# Side chains at a nanobody interface with an ATP-binding protein

The target is an ATP-binding protein, or one domain of it: MKPLTLELLVVPKAVPEVRRAVREHLGGPCPEVQLCVSELLANVINHLGEGTPVTVRLTRTDGGRTRLEVSDPDAYSWLIQRRPGPDDETGRGLLLLDAVALDWGVEQGPGGKTVWCECAL

The starting binder is a nanobody, numbered sequentially along its chain: QLQLVESGGGLVQPGGSLRLSCEASGFTSDDDIDYWYRQAPGKQRELVAFILDDDIIWYADSVKGRFTISRDNAKNTVYLQMNSLRPEDTAIYYCAKFPYHLGGRTDYWGKGTPVTVSS

Folding the sequences together gives this model.
Amino acid sequence: MKPLTLELLVVPKAVPEVRRAVREHLGGPCPEVQLCVSELLANVINHLGEGTPVTVRLTRTDGGRTRLEVSDPDAYSWLIQRRPGPDDETGRGLLLLDAVALDWGVEQGPGGKTVWCECAL
Amino acid sequence: QLQLVESGGGLVQPGGSLRLSCEASGFTSDDDIDYWYRQAPGKQRELVAFILDDDIIWYADSVKGRFTISRDNAKNTVYLQMNSLRPEDTAIYYCAKFPYHLGGRTDYWGKGTPVTVSS
């Protein structure tokens, strides 16, 4: 699978468009990846607002998993989402990621953060 | 204004069937994600199935081959057909909806419909 990179200003209507682009790139139904796309983009909208610039990447890992990455320019606000507690701002979203992703996490840097998940195809 | 109402739960013997319905009002239904969850006594809430884009469907391993999710957009209703029911399926079943057009992470939940599978 070739890497996919999408750059967009995230708005609610973009979420199904990104899902469609991902589905076409993967060549078939990919329910776990489709859910993760929706949750990660919704997370950016909820915490940073509509119009936030994001980069969406799809890659294949060495272990044969599909890796989805959503990057935004805010390096700071994710610090609490790795904590347990479905009662923080992300409670339901973390439950869904845990249900469908093999693993997920956050990588932070000076230019922003990347929230990633890995799914079996 | 925005409501989800589950129905179709009840008492059934093992091996039996039930069809749950989730009727939504106040939502626009294009590109929404619909979910079924369940919560058994003393257990954490478990994702059972979801449907998005009318043709992207996922099931938890514990229900694959026995449960079928479907959506009728004309009726704004999501169904969960539950066949070959087992005592382990006893739970309160909730539907939930994530309407992408409302932005954030606000999910809408029904009140739940109880399902008991017992001899």

All structures and binding outcomes here are computational estimates, and none has been measured.

## The CDR2 face and the CDR3 edge

The first design combines F50L and I56Y in CDR2 with D107W in CDR3. This variant is predicted to leave the binder far less able to bind the target than the starting sequence, our template (the best design so far). In the template, binder F50 rests on target P31 and L35, binder I56 lies against target R23, P31 and Q34, and binder D107 forms a salt bridge with target R92. The mutations reshape the nonpolar surface and remove a charge. The variant cannot be placed reliably on the target, so its contacts are unknown, and no single mutation can be blamed.

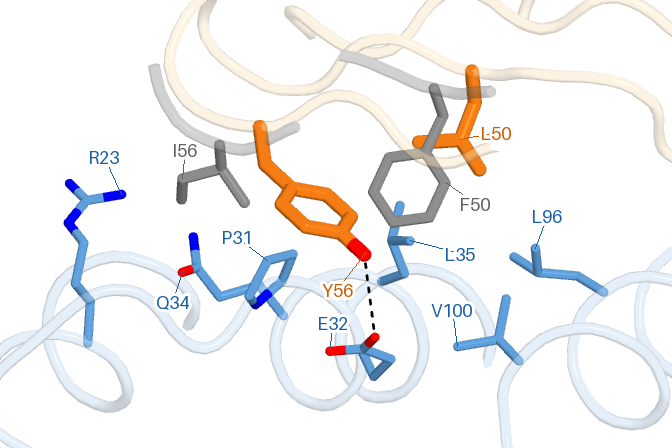
I56Y and F50L near target R23, P31, Q34 and L35, with old side chains in gray, new ones in orange and target residues in blue. In every panel, a dashed line is a polar contact in that particular model; the text counts only contacts that most of the models share.

What is modeled next is I57E with W58I and R105A, and the set appears to impair binding severely. Binder W58 spreads its indole over target P31, E32 and V100 and hydrogen-bonds to E32, whereas isoleucine keeps only P31. Binder position 57 loses a marginal contact, and A105 only grazes target N46. The binder also shifts, breaking the hydrogen bond from its Y35 to target E39. Loss of the indole is a plausible cause, though it is not tested alone.

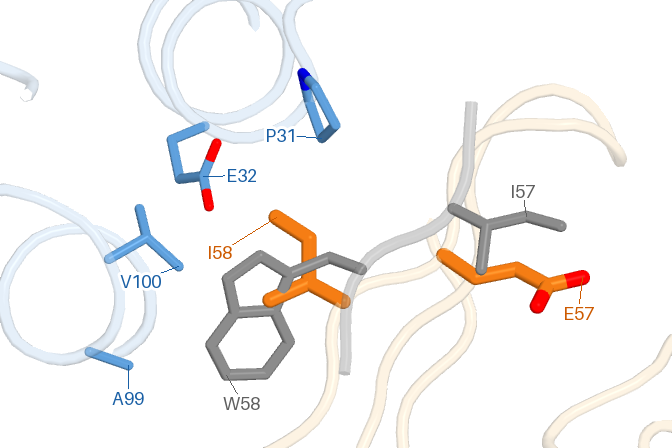
W58I and I57E beside target P31, E32, A99 and V100.

When I56W alone is introduced into the template, predicted binding declines. The tryptophan still meets target R23 and Q34 but trades P31 for P29. Nearby, binder D53 and D55 lose their salt bridges to target R19 and R23, respectively. A bulky ring here probably keeps the acidic part of CDR2 from settling against these arginines.

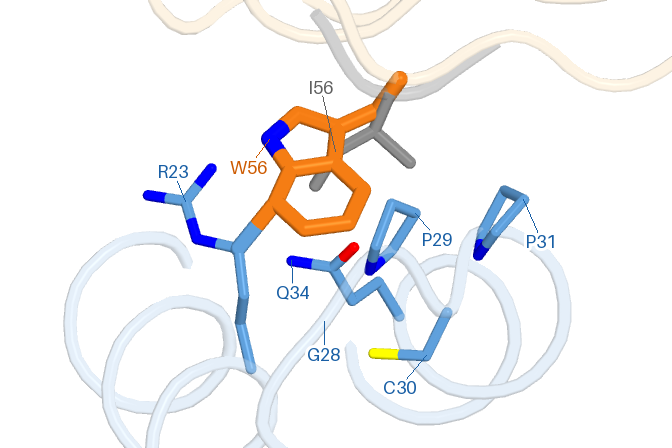
I56W among target R23, P29, P31 and Q34.

Our model suggests that R105H has little effect on recognition of the target. Binder R105 lies against target N46, which the shorter histidine scarcely reaches, and framework Y37 loses contact with target L96. Neither the reach nor the full positive charge of arginine seems necessary here. The template keeps R105.

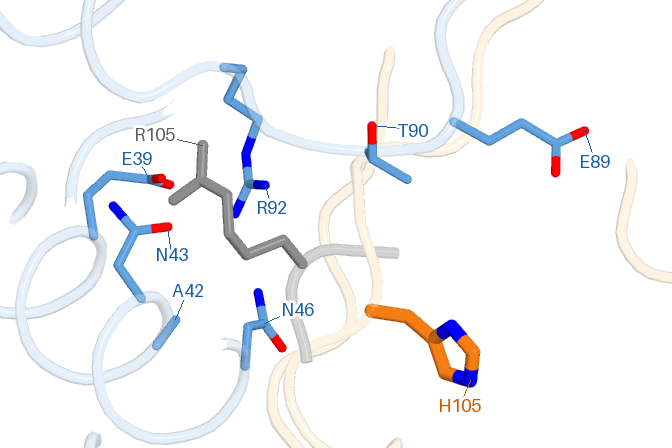
R105H with target A42, N46, E89 and R92 among the surrounding residues.

The variant carrying L52F, W58L and H101F is predicted to form a much looser complex than the template. Beforehand, binder L52 leans on target R19, binder W58 covers the patch around target E32, and binder H101 just brushes target P12. No trustworthy arrangement emerges afterward, so new contacts cannot explain the result. Replacing W58 again accompanies a large loss, but crowding at binder position 52 could also contribute.

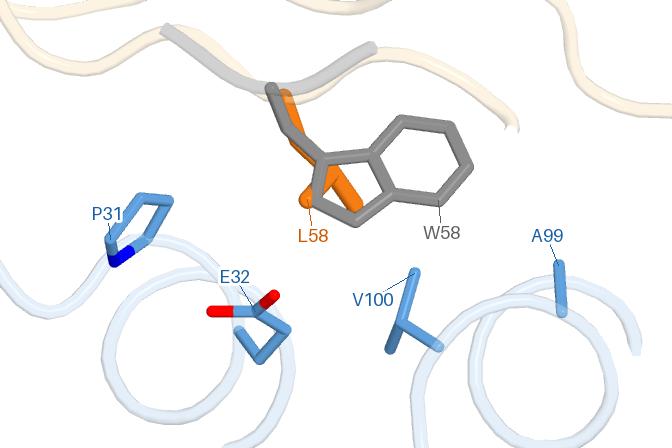
W58L facing target P31, E32, A99 and V100.

The variant with I57T, G104R and R105Y is expected to bind the target better. The mutated residues explain little: binder T57 skims target P31 as isoleucine did, position 104 moves its faint contact from target N46 to E89, and Y105 has no stable partner where arginine met target N46.

The binder as a whole repositions. Its I33 gains target R19, its I56 gains target P29, and its W58 exchanges target P31 for A99, while its D53 and D55 salt bridges disappear. The benefit may come from this altered fit. All three mutations are carried forward as the new template.

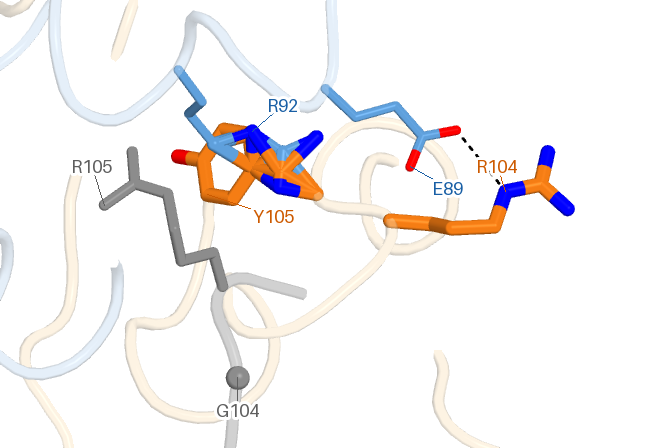
R105Y and G104R near target E89 and R92, with the old binder laid onto the new pose.

## The aromatic residues and the CDR2 turn

Together, Y35W, F98Y and T106N are predicted to leave the binder about as able to bind the target. In CDR1, binder Y35 contacts target L35 and L96 and hydrogen-bonds to E39; tryptophan instead meets target R92 and L96. In CDR3, binder F98 lies against target V15, S38, E39 and A42, but Y98 sits on target R92, as does the previously unengaged binder position 106. In the shifted pose, binder D53 and D54 gain salt bridges to target R19 and R23. Gains and losses seem to cancel, and the template is unchanged.

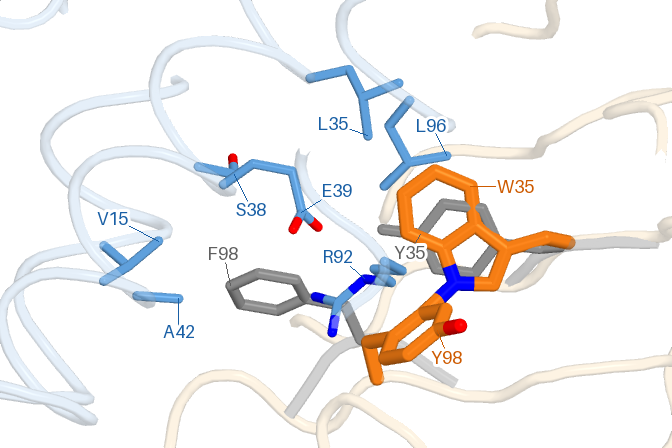
F98Y and Y35W with target V15, L35, E39, R92 and L96.

The next mutation modeled is I56S, and it appears to enhance binding. Isoleucine presses against target R23, P29 and P31, which serine only brushes. The binder moves, so that its D53 pairs with target R19 and R20 and its D54 rests against target R23. Some contacts are given up, including the hydrogen bond from binder Y35 to target E39.

Compare this with I56W. A side chain can touch the target and still obstruct a better fit, and shrinking this one probably lets the acidic turn approach the target's arginines. S56 enters the template.

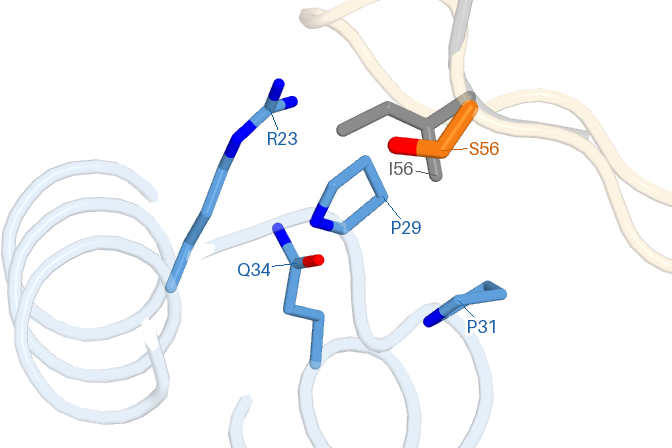
I56S beside target R23, P29, P31 and Q34.

With Y105F introduced into this template, computed binding holds steady. Binder Y105 now lies against target P12, I45 and N46, and phenylalanine retains I45 and N46. The two side chains differ only by a hydroxyl, which therefore seems to add little in this pose. The template retains tyrosine.

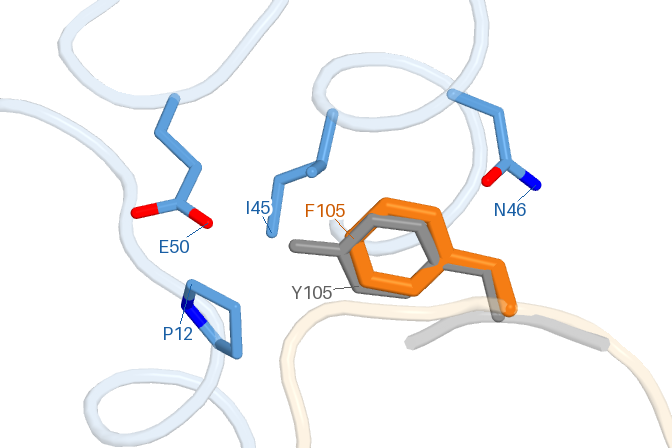
Y105F near target P12, I45, N46 and E50.

The model suggests that Y35L leaves recognition of the target essentially unchanged. The binder's tyrosine touches target L35 and L96, while its leucine replacement reaches only L96. Binder I33 and Y37 pick up contacts with those target leucines, although the salt bridge from binder D53 to target R20 is among the losses. Neighbors can apparently compensate for a smaller hydrophobic residue. Y35 stays.

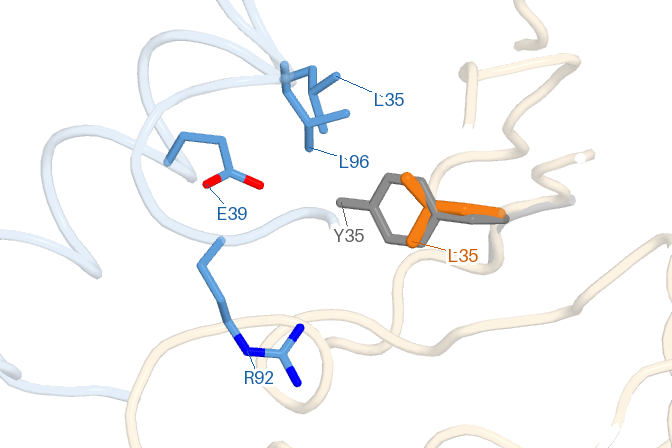
Binder Y35L opposite target L35, E39, R92 and L96.

The complex with the S56A variant is predicted to be about as tight as that of the template. Like serine, alanine makes only glancing contact with target P29, P31 and Q34. Binder W58 loses target A99 and binder Y105 loses target P12, at no evident cost. This suggests that serine's advantage over isoleucine lies in its size more than its hydroxyl. Alanine is not adopted.

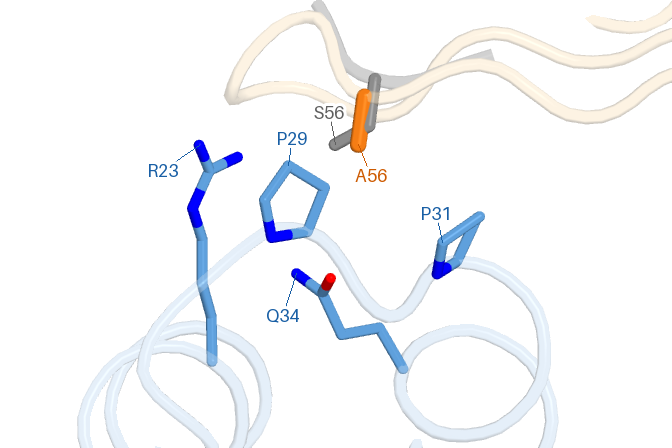
S56A alongside target R23, P29, P31 and Q34.

The S56G variant is predicted to bind the target better. Glycine gives up even serine's light contacts, and the gains appear in CDR3. Binder Y100 leaves target V15 and S38 to lie on P12 and hydrogen-bond to E50, while the backbone of binder Y105 hydrogen-bonds to target N46. Binder D53 loses its pairing with target R20.

Glycine takes the least room and allows backbone angles that other residues disfavor. Either property could help the binder seat itself differently, with effects well beyond the mutated site. G56 joins the template.

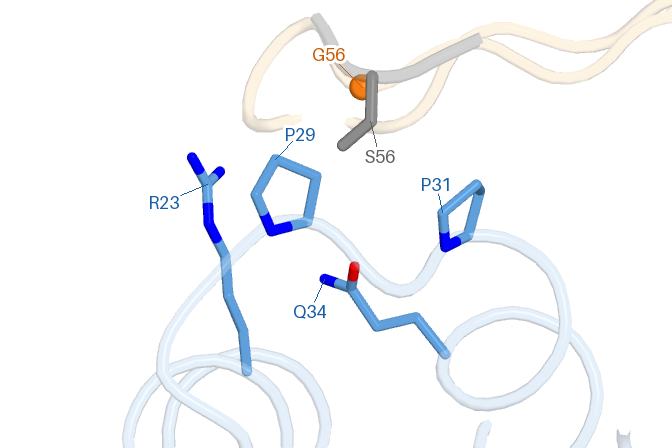
S56G with target R23, P29, P31 and Q34.

## The surface facing target P31 to L35

On its own, Y35W is predicted to leave the binder less able to bind the target. Tryptophan contacts target L35 and L96 just as tyrosine does, but binder W58 loses its hydrogen bond to target E32, and binder Y100 moves from target P12 and E50 toward V15, S38 and E39. The larger ring may disturb how the rest of the binder sits. The same mutation was part of a neutral combination on an earlier template, so its cost may depend on context.

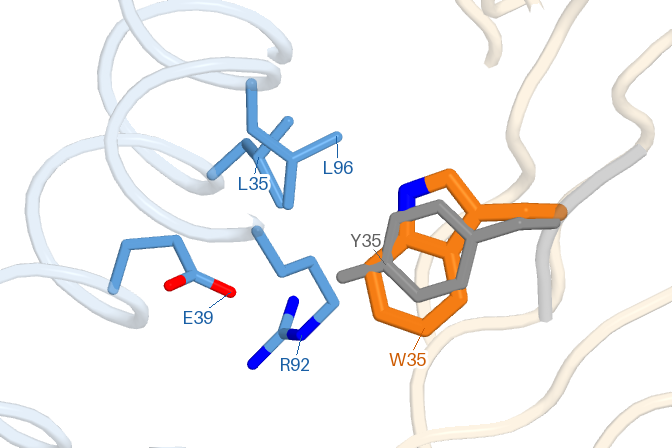
Binder Y35W near target L35, E39, R92 and L96.

Modeled next is L52Y, which appears to impair binding greatly. In this template, binder L52 fits against target P31 and Q34. Tyrosine keeps those partners, reaches target R19 and hydrogen-bonds to the backbone of target P31 and L35. However, binder D53 loses its salt bridge to target R19, binder D54 loses its hydrogen bond to target Q34, and binder Y100 leaves target P12. The long aromatic side chain seems to gain its contacts at the expense of more valuable ones.

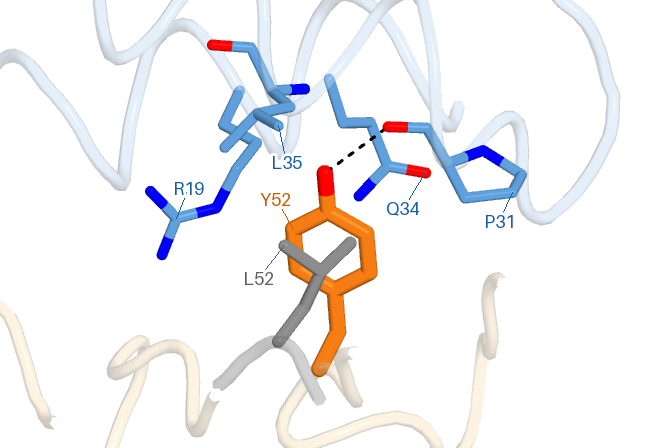
L52Y among target R19, P31, Q34 and L35.

## The acidic loops and the surrounding rings

When D31E, D54G and Y100P are introduced into the template, predicted binding declines. Binder E31 keeps the backbone hydrogen bond to target R19 and adds contact with P16 and a salt bridge to R20. Glycine at binder position 54 forfeits the salt bridge to target R23 and the hydrogen bond to Q34. Proline at binder position 100 touches target P16 in place of P12, I45 and E50, and the pose shifts. The new charge pair evidently does not offset the other changes, whose separate costs are unresolved.

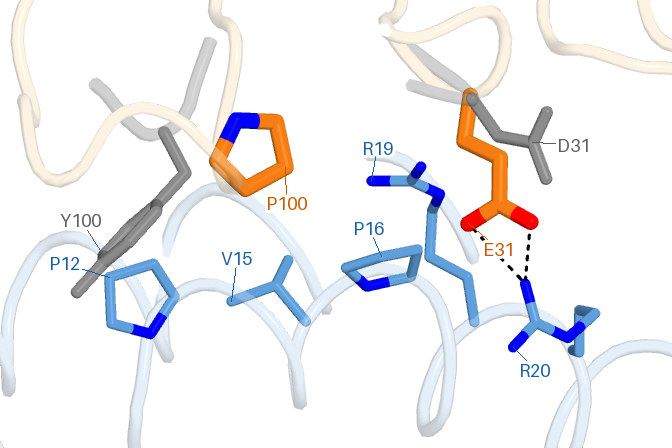
Y100P and D31E near target P12, P16, R19 and R20, with the old binder superimposed on the new pose.

Our model suggests that D34S, in CDR1, does not appreciably affect recognition. Neither aspartate nor serine makes a lasting contact with the target here. An acidic residue seems useful only where it can reach a partner. The template keeps D34.

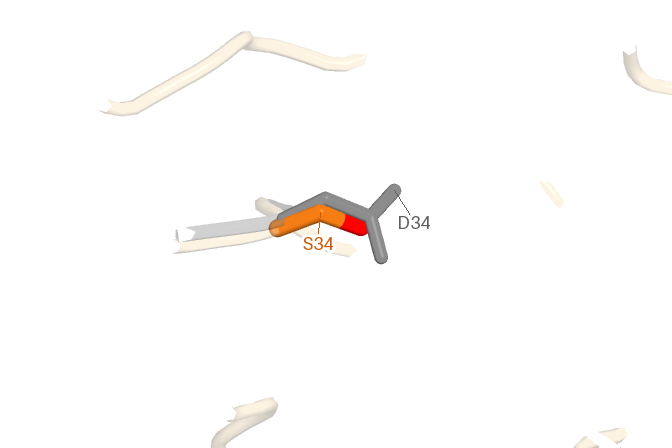
D34S in the binder, with no target residue close enough to be drawn.

The complex with the Y100A variant is computed to be less tight than that of the template. Binder Y100 lays its ring against target P12 and I45 and hydrogen-bonds to E50. Alanine can do neither and touches target P16 instead, while binder W58 loses its hold on target P31 and its hydrogen bond to E32. This single mutation supports a role for the tyrosine, which offers both a nonpolar face and a polar tip.

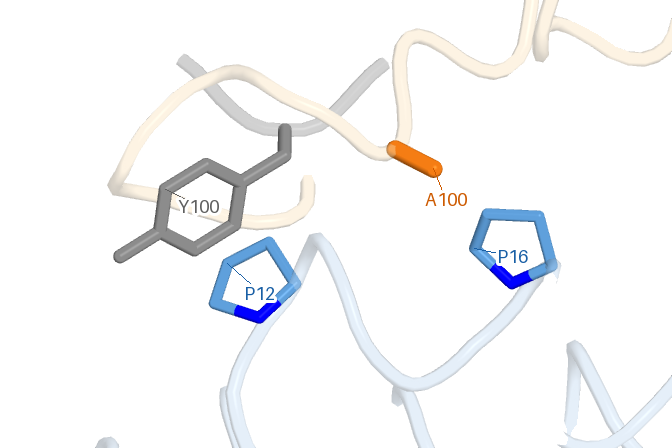
Y100A beside target P12 and P16, with the old binder overlaid on the new pose.

The F98V variant is expected to bind the target worse. Binder F98 now rests against target R92, and an aromatic face is a good partner for the flat, charged end of an arginine. The shorter valine has no persistent target contact. Binder W58 again loses target P31 and its hydrogen bond to E32, and binder Y100 slips off target P12, so the ring may also help hold the overall orientation.

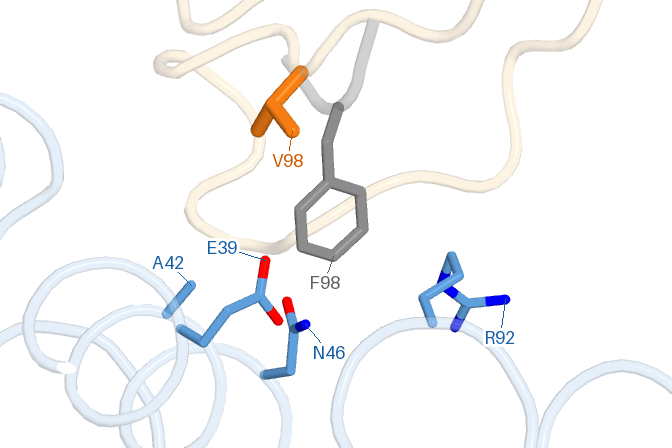
F98V with target E39, A42, N46 and R92.

F50L by itself is predicted to leave the binder far less able to bind the target. Binder F50 spans target P31 and L35, whereas leucine reaches only L35. Binder W58 also loses target P31 and its hydrogen bond to E32, and binder Y100 moves from target P12 toward V15, S38 and A42. Hydrophobicity alone seems insufficient here without the breadth of the ring. This mutation may thus have contributed to the loss in the first design, although the template differed.

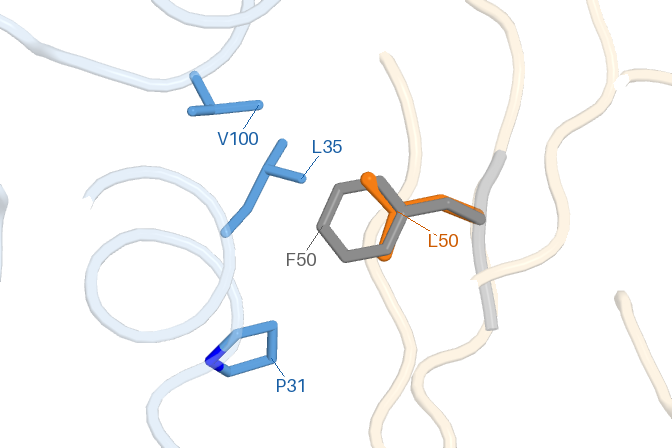
F50L facing target P31, L35 and V100.

## The whole interface

The best design carries I56G, I57T, G104R and R105Y, has a confidently modeled interface, and is predicted to bind far better than the start: QLQLVESGGGLVQPGGSLRLSCEASGFTSDDDIDYWYRQAPGKQRELVAFILDDDGTWYADSVKGRFTISRDNAKNTVYLQMNSLRPEDTAIYYCAKFPYHLGRYTDYWGKGTPVTVSS

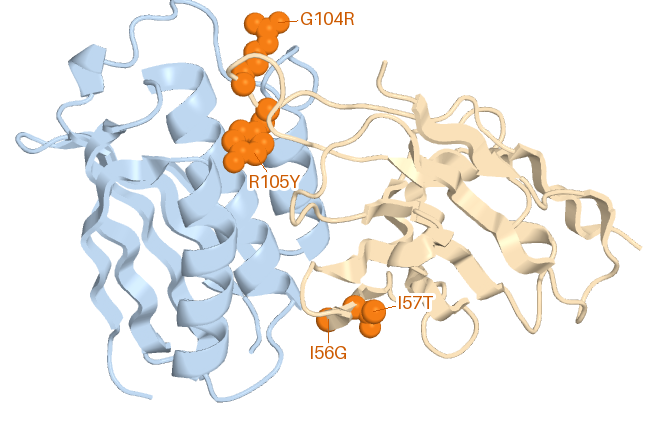
The whole final complex, with the target in pale blue, the binder in pale orange and the side chains that differ from the start as orange spheres.

The predictions favor a binder that covers the nonpolar surface formed by target P31, L35, L96, A99 and V100. Binder F50 should remain a broad ring, supported by L47, a compact L52, and tyrosine or leucine at position 35. Binder W58 also looks important: it is never mutated alone, but its hydrogen bond to target E32 disappears in many of the designs predicted to be weaker.

Around this center, the predictions favor acidic residues facing the target's arginines, with binder D53 at target R19, binder D54 at target R23 and binder D107 at target R92, although this rests on contacts and combined mutations. In CDR3 they favor aromatics: binder F98 against target R92, binder Y100 reaching target P12, I45 and E50, and tyrosine or phenylalanine at binder position 105 beside target I45 and N46.

At binder position 56 the predictions favor as little side chain as possible, with glycine ahead of serine and alanine. They argue against added bulk at binder positions 52 and 56, against tryptophan at 35 in the final setting, and against trimming the rings at 50, 98 and 100. An extra local contact is not expected to help if it displaces the interactions that hold the rest of the binder in place.